The target is a Fido domain-containing protein from Chloroflexales.

Target sequence: MTNHITLGDLVDIRDRIAVDDPWRFEIVNPSGLLSALTTPFQSAFGQESFPSLADKAAALVFLLIANHPFRDGNKRIAGEAMRLFLSRNGLALQATSEDLDALTRLATTTHDPRDHVLTTWIMQHTMTAPPGAPAVL

Starting nanobody (VHH), numbered sequentially along the chain: QVQLQESGGGLVQAGGSLRLSCKASGITFSLDIRTWYRQAPGKERELVALIANDGSNATVDSVKGRFTISRDNVQNTVYLEMNNLKPEDTAVYYCNALYWRQADDYWGQGTQVTVSS

This is the structural model for those sequences.
């Protein structure tokens, strides 16, 4: 069973990133926020739109950046949301700050998260979490 | 201590309407985001709609055009206006509230909506 990212998770990430300016990080595209939270886990005709965990993470990152749900910080929120999603599902992201910058540049030039560019990057920077480690924050 | 209380659920025939309410009490500051979720028998809880503090809002595609979320900040109440109800809308509906800079969210106890054919 896939453990999803919730609205509360995104709000918690936003609040950790914020620099005491709540207006700067307010929700400006609620429809885009809902799309980012729901689309990675959708199925059509009995088939998941994003089958693997890496595919789901790619969709999450892409939509958070492309839909621009917050006034500011969407790239940082997307990176942290991806890290949390992977961790919650038994995977560990192995990426430097420079690696995450590269991912966000790929996401801004990607037109379709199904084209495997983001998925491949995520697979290359992800490993199985150590045995016995909790899959939570 | 924040407490959320849902009301307005019930039994309605397909094509009918209901208005759910979620009143918040114990608040000394504004809630950041208010949300409606629903859980049908045998299914996971799913997001239905959200509304931000300034009134901007959205609904999921499956209810778009049929459900409307709104809020009254004076009464600390959030509404879910449900029109053209379908049997697949049958679920327990929960309201949820999040605070700016708080990790914890708050949940109501839920209100049953049953849509008959």
């Amino acid at each position: 069973m896939t453990n999803h990212i919730t609205l509360g998770d995104l709000v918690d990430i936003r609040d950790r990133i914020a620099v005491d300016d709540p207006w700067r990080f307010e929700i400006v595209n609620p429809s885009g926020l809902l799309s980012a939270l729901t689309t990675p886990f959708q199925s059509a005709f009995g088939q998941e739109s994003f089958p693997s965990l890496a595919d789901k993470a790619a969709a999450l990152v892409f939509l958070l950046i492309a839909n621009h749900p917050f006034r500011d910080g969407n790239k940082r929120i997307a990176g942290e949301a991806m890290r949390l999603f992977l961790s919650r599902n038994g995977l560990a992201l192995q990426a430097t700050s420079e690696d995450l910058d590269a991912l966000t540049r790929l996401a801004t030039t990607t037109h379709d998260p199904r084209d495997h560019v983001l998925t491949t990057w995520i697979m290359q920077h992800t490993m199985t979490a150590p045995p016995g480690a909790p899959a939570v924050l | 201590q924040v407490q959320l209380q849902e009301s307005g659920g019930g039994l309605v025939q397909a094509g009918g309407s209901l208005r759910l309410s979620c009143k918040a009490s114990g608040i000394t500051f504004s809630l950041d985001i208010r949300t409606w979720y629903r859980q049908a028998p045998g299914k996971e809880r799913e997001l239905v709609a959200l509304i931000a503090n300034d009134g901007s809002n959205a609904t999921v595609d499956s209810v778009k055009g049929r459900f409307t979320i709104s809020r009254d900040n004076v009464q600390n109440t959030v509404y879910l206006e449900m029109n053209n109800l379908k049997p697949e809308d049958t679920a327990v509906y929960y309201c949820n509230a999040l605070y700016w800079r708080q990790a914890d969210d708050y949940w109501g106890q839920g209100t049953q909506v049953t849509v008959s054919s």

All structures and binding effects here come from computation, and none has been measured.

## Round 1: L50->K

Owing to L50->K, in the binder's CDR2, the complex is predicted to weaken greatly. L50 lies against the target's L7 and L34, and with lysine there the binder has no reliably modelled placement. The likely cost is a charge pushed between two leucines, where it would lose water and find no partner. The starting design remains the template, the best design so far on which each replacement is made.

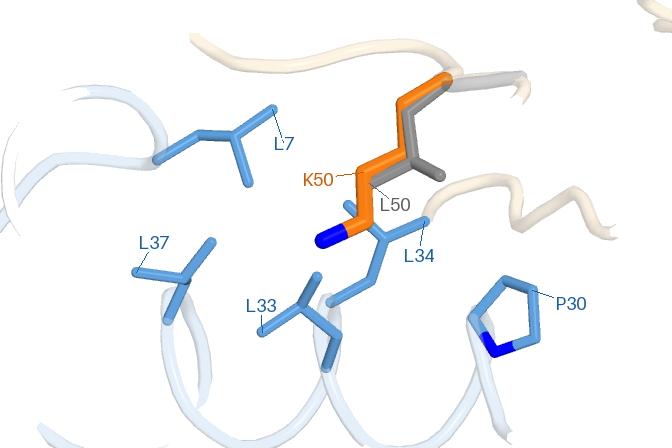
L50->K laid onto the template's pose near target L7, P30, L33, L34 and L37, with the old side chain gray, the new one orange and target residues blue. In every panel, a dashed line is a polar contact in that particular model; the text goes by what most predictions agree on, which may be fewer bonds.

## Round 2: N57->D

With N57->D introduced in CDR2, the predicted affinity for the target falls sharply. N57 only grazes the target's P30, yet the aspartate variant yields no dependable arrangement of the complex. Aspartate keeps asparagine's shape but swaps the amide for a negative charge. So faint a contact does not explain the size of the loss, and N57 stays.

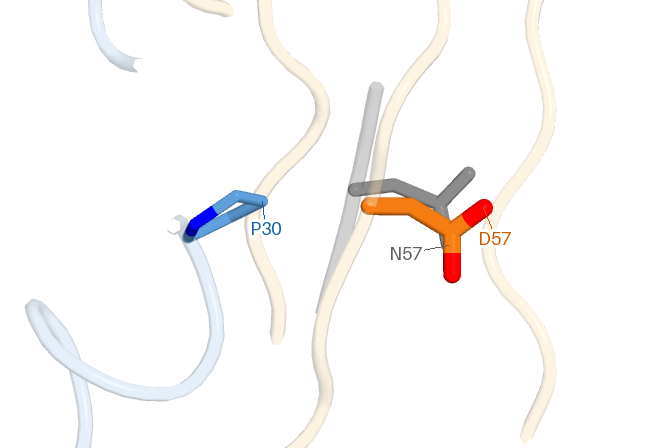
N57->D beside the target's P30.

## Round 3: A52->T

The predicted binding verdict for A52->T in CDR2 is roughly steady. A52 has no lasting contact with the target, whereas the larger threonine reaches the target's I27. Meanwhile, the binder's W100 loses touch with target A18. The gain and the loss may offset each other, and the template keeps alanine.

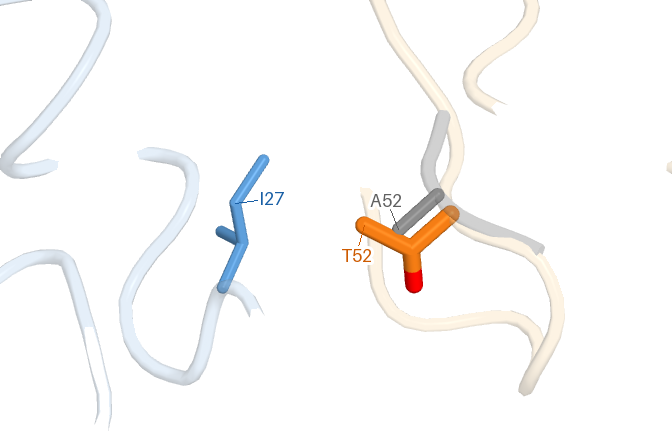
A52->T beside the target's I27.

## Round 4: W100->Y

W100->Y, in CDR3, is expected to leave the complex about as stable as before. Tryptophan spreads across the target's R14, D15, A18 and P22, while the smaller tyrosine retains only D15 and P22. The binder's D54 also ceases to sit near the like-charged target E26. Either that relief compensates, or the lost contacts are worth little. The template is unchanged.

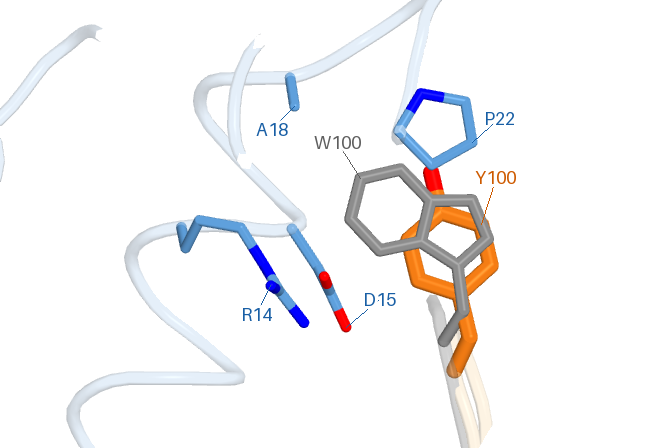
W100->Y with the target's R14, D15, A18 and P22.

## Round 5: W100->R

For W100->R, the prediction is essentially unaltered binding. Of tryptophan's partners, arginine keeps only the target's P22, and it brings a positive charge close to target R14. The repulsion between binder D54 and target E26 again disappears. That such a different side chain does equally well suggests that the aromatic ring contributes little here. Arginine is not carried forward.

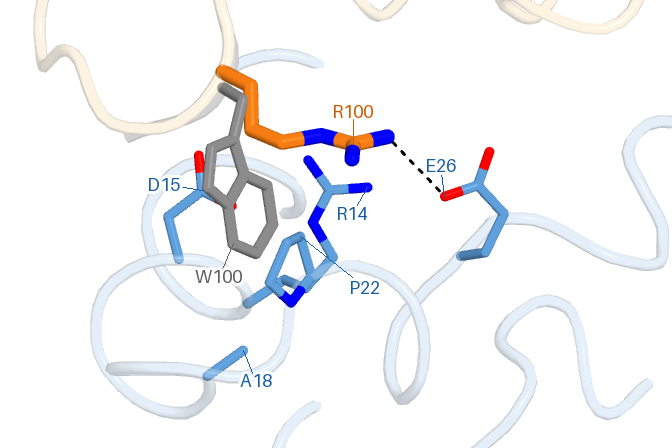
W100->R with the target's R14, D15, A18, P22 and E26.

## Round 6: W100->P

The computed effect of W100->P on binding is strongly favorable. Proline gives up the target's R14, D15, A18 and P22 and settles against V11 and F25 instead. Elsewhere, binder I33 gains target F25 and binder L50 gains target L33, although binder R101 now lies near the like-charged target R14.

The position thus moves from a partly charged surface to a hydrophobic one, which suits proline's compact, nonpolar ring. Proline also restricts the backbone and may hold CDR3 in a shape that fits. This variant becomes the template.

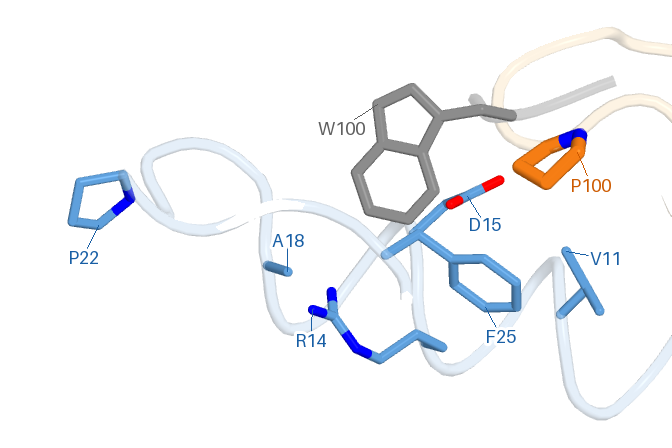
W100->P with the target's V11, R14, D15, A18, P22 and F25.

## Round 7: L98->F

Owing to L98->F in CDR3, the modelled complex weakens markedly. L98 fits against L7, G8 and V11 on a target helix, and with phenylalanine the binder's position becomes uncertain. Glycine's lack of a side chain lets a neighbor approach the helix closely, and a rigid aromatic ring is probably too bulky for that close fit. L98 is retained.

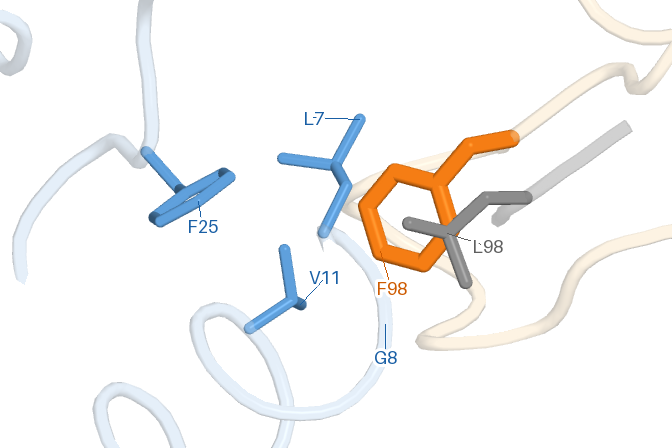
L98->F with the target's L7, G8, V11 and F25.

## Round 8: T35->V

With T35->V introduced at the end of CDR1, the computed affinity falls. Both side chains merely brush the target's L7, so exchanging a hydroxyl for a methyl adds no packing. Binder L98 loses target V11, while binder R101 moves away from target R14. The hydroxyl may help organize the binder's surface around L98, but this is an inference. The template keeps T35.

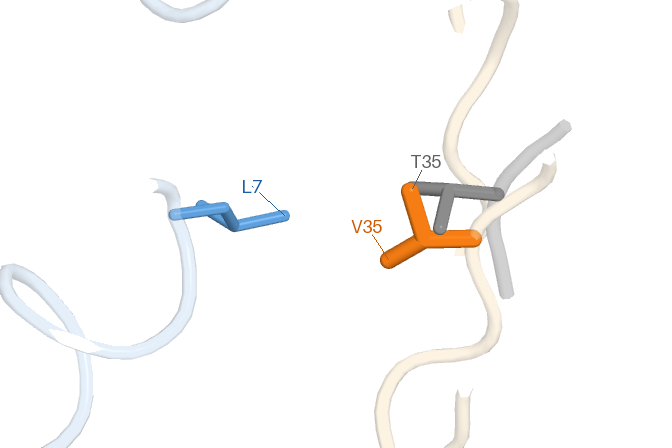
T35->V beside the target's L7.

## Round 9: N57->I

For N57->I, the verdict is much worse predicted binding. Isoleucine skims the target's P30 and S31, hardly more than asparagine manages with P30. Binder V60 picks up target L34, and binder L50 loses target L33. These modest shifts do not account for the drop, but a neutral residue now fails here as well as an acidic one. N57 stays.

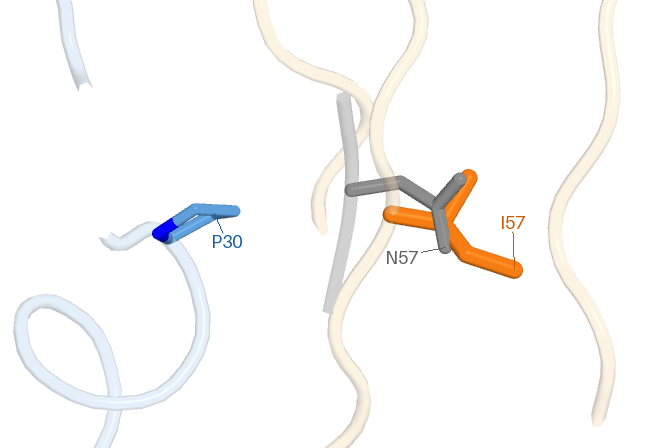
N57->I beside the target's P30.

## Round 10: R101->N

R101->N, in CDR3, is expected to weaken the complex severely. R101 makes a backbone hydrogen bond to the target's D15 and sits near target R14. Asparagine would remove that charge repulsion, but no credible binding geometry emerges for it.

A backbone bond need not depend on the side chain, so the contacts explain this only in part. Arginine's length and charge may help seat the loop near acidic target residues such as D15 and D20, the latter being its salt-bridge partner in the starting design. R101 is kept.

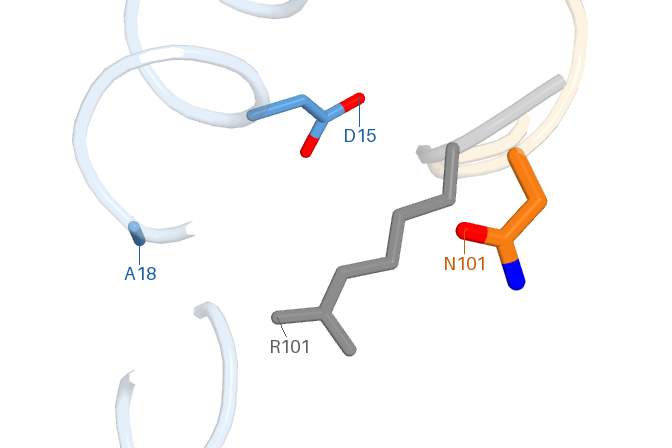
R101->N laid onto the template's pose, with the target's D15 and A18.

## Round 11: N57->K

The prediction for N57->K is badly impaired binding. The light contact of N57 with target P30 gives way to a complex that cannot be modelled with confidence. Since both positive and negative replacements fare poorly, a simple charge preference is unlikely. The template stands.

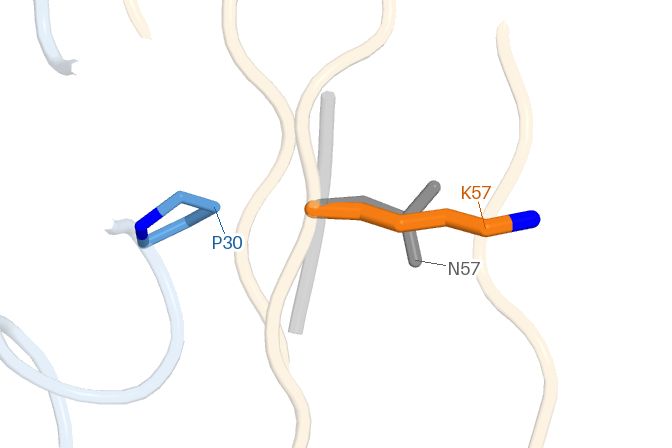
N57->K laid onto the template's pose, beside the target's P30.

## Round 12: N57->T

The predicted effect of N57->T is strongly unfavorable. Threonine is small, polar and neutral like asparagine, but it too leaves the binder without a well-defined placement. With aspartate, isoleucine and lysine also failing, asparagine probably matters for more than its slight contact with target P30. Its amide or its backbone preferences may shape CDR2 next to binder A58, which meets target P30, S31 and L34. N57 remains.

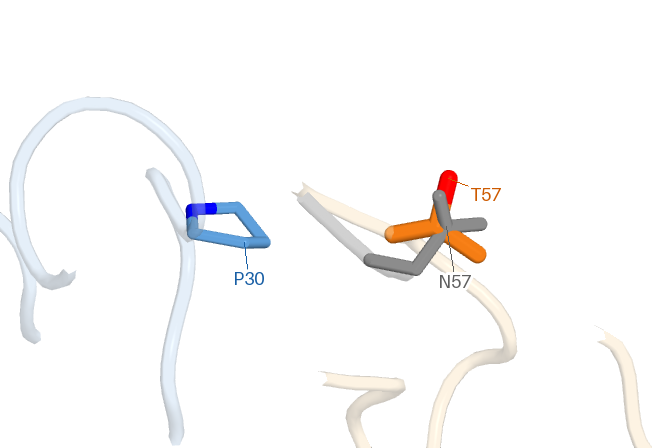
N57->T beside the target's P30.

## Round 13: A52->T

Owing to A52->T, now made on the template carrying P100, the complex is predicted to strengthen. As in round 3, threonine reaches the target's I27 where alanine makes no stable contact, plausibly offering its methyl group to the isoleucine. Binder L50 lets go of target L33, apparently at an affordable cost.

The same replacement was neutral alongside W100, so its value depends on the rest of the binder. P100 brings the binder against target F25, which may make a contact with nearby I27 more useful. T52 joins P100 in the template.

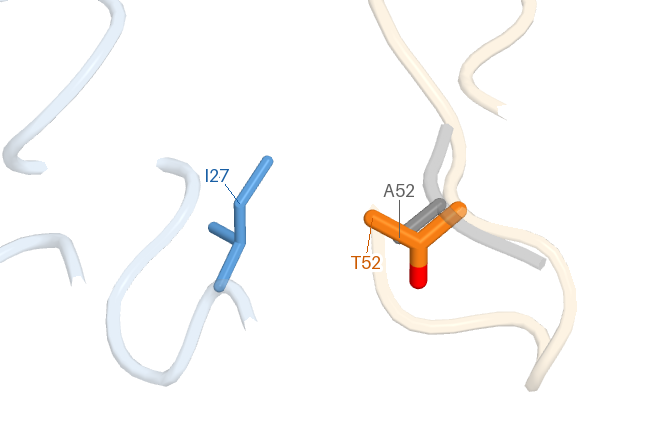
A52->T with the target's I27.

## Round 14: L98->W

With L98->W introduced, the modelled affinity drops steeply. Tryptophan keeps the target's G8 and V11 but loses L7, and the interface rearranges. Binder D32 forms a salt bridge with target R14, and binder L50 and S56 reach target P30. However, binder L31 and I33 both lose target F25, and binder P100 loses target V11.

As with phenylalanine, the ring seems too large, and here it appears to lever the binder off the hydrophobic patch. The new contacts do not make up for that, and L98 stays.

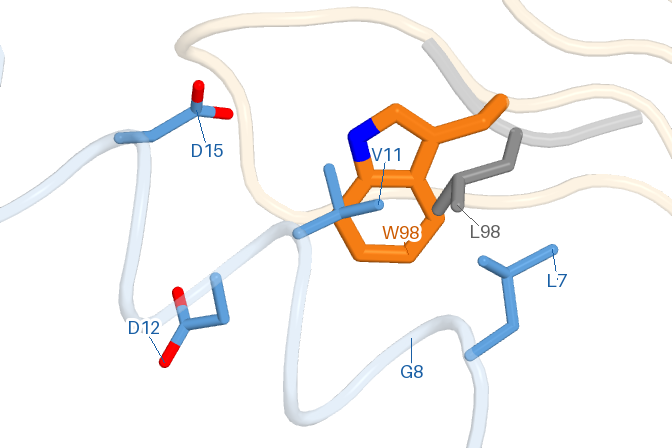
L98->W with the target's L7, G8, V11, D12 and D15.

## Round 15: P100->T

The computed verdict on P100->T is greatly worsened binding. Threonine holds on to the target's V11 but not F25, and binder L31 loses F25 as well. Binder R101 is no longer close to target R14, which does not rescue the design.

A small side chain alone is therefore not enough. Taken with tryptophan, tyrosine and arginine, this suggests that proline's advantage lies in reaching F25, in constraining the loop, or in both. The template keeps P100.

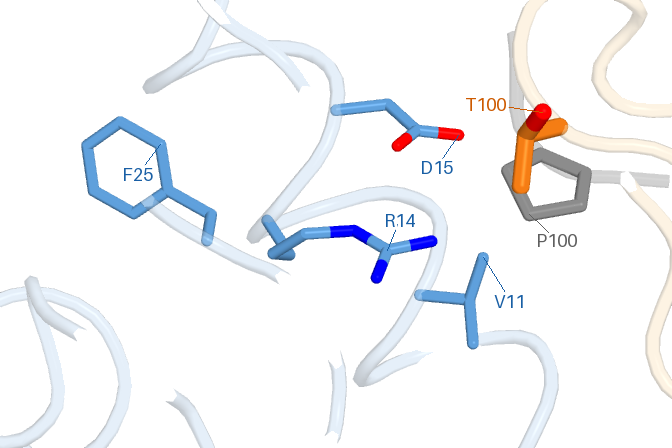
P100->T with the target's V11, R14, D15 and F25.

## Round 16: N53->E

N53->E, in CDR2, is expected to weaken the complex. Neither residue makes a persistent contact with the target, and the only contact change is that binder L50 gains target P30. The contacts do not explain the loss. A second acid beside binder D54 might disturb the loop, but that is conjecture. N53 is retained.

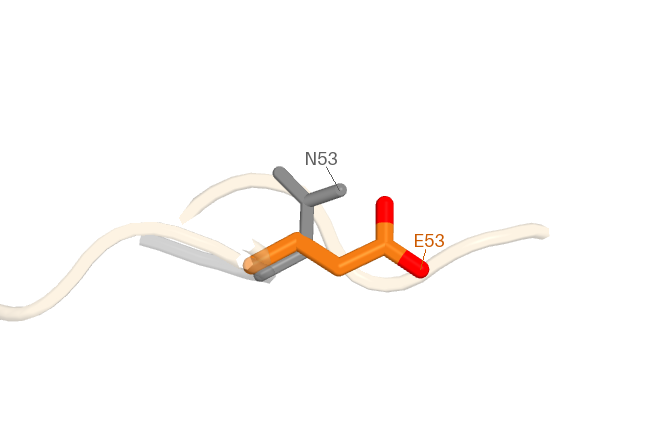
N53->E, with no target residue close enough to be drawn.

## Final design

The best design is the template from round 13, carrying W100->P and A52->T. It is predicted to bind far better than the starting nanobody, and its interface is modelled with confidence.

Final sequence: QVQLQESGGGLVQAGGSLRLSCKASGITFSLDIRTWYRQAPGKERELVALITNDGSNATVDSVKGRFTISRDNVQNTVYLEMNNLKPEDTAVYYCNALYPRQADDYWGQGTQVTVSS

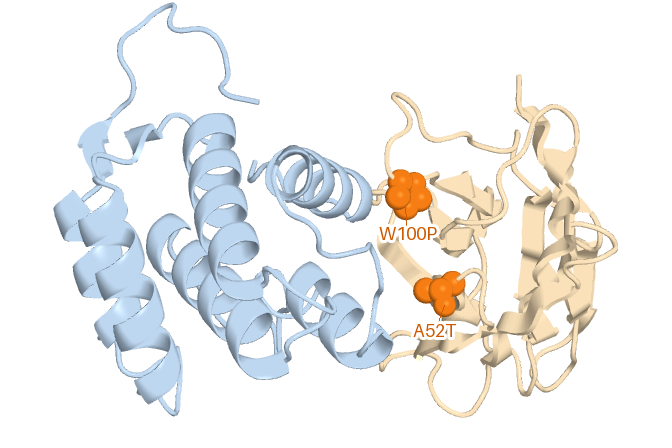
The whole final complex, with the target pale blue, the binder pale orange and the side chains that differ from the start shown as orange spheres.

## What this target wants

The predictions favor a closely fitted, mostly hydrophobic interface. In CDR3, they favor leucine at 98 against the target's L7, G8 and V11, and proline at 100 against V11 and F25. Binder L31 and I33 also cover target F25, while I33 and a threonine at 52 meet target I27, the threonine helping once P100 is present. Binder L47, L50 and A58 gather on target L34, with A58 extending to P30 and S31. Of these last binder residues only L50 is varied, so the others are supported by their contacts alone.

The predictions also favor keeping the binder's R101, with its backbone hydrogen bond to target D15, despite the nearby target R14. Binder N57, T35 and N53 are best left as they are, even though they have little or no direct contact. The changes to avoid are lysine at 50, aromatic bulk at 98, and replacements that pull the binder away from target V11 and F25, even when they bring a new salt bridge or relieve a charge repulsion.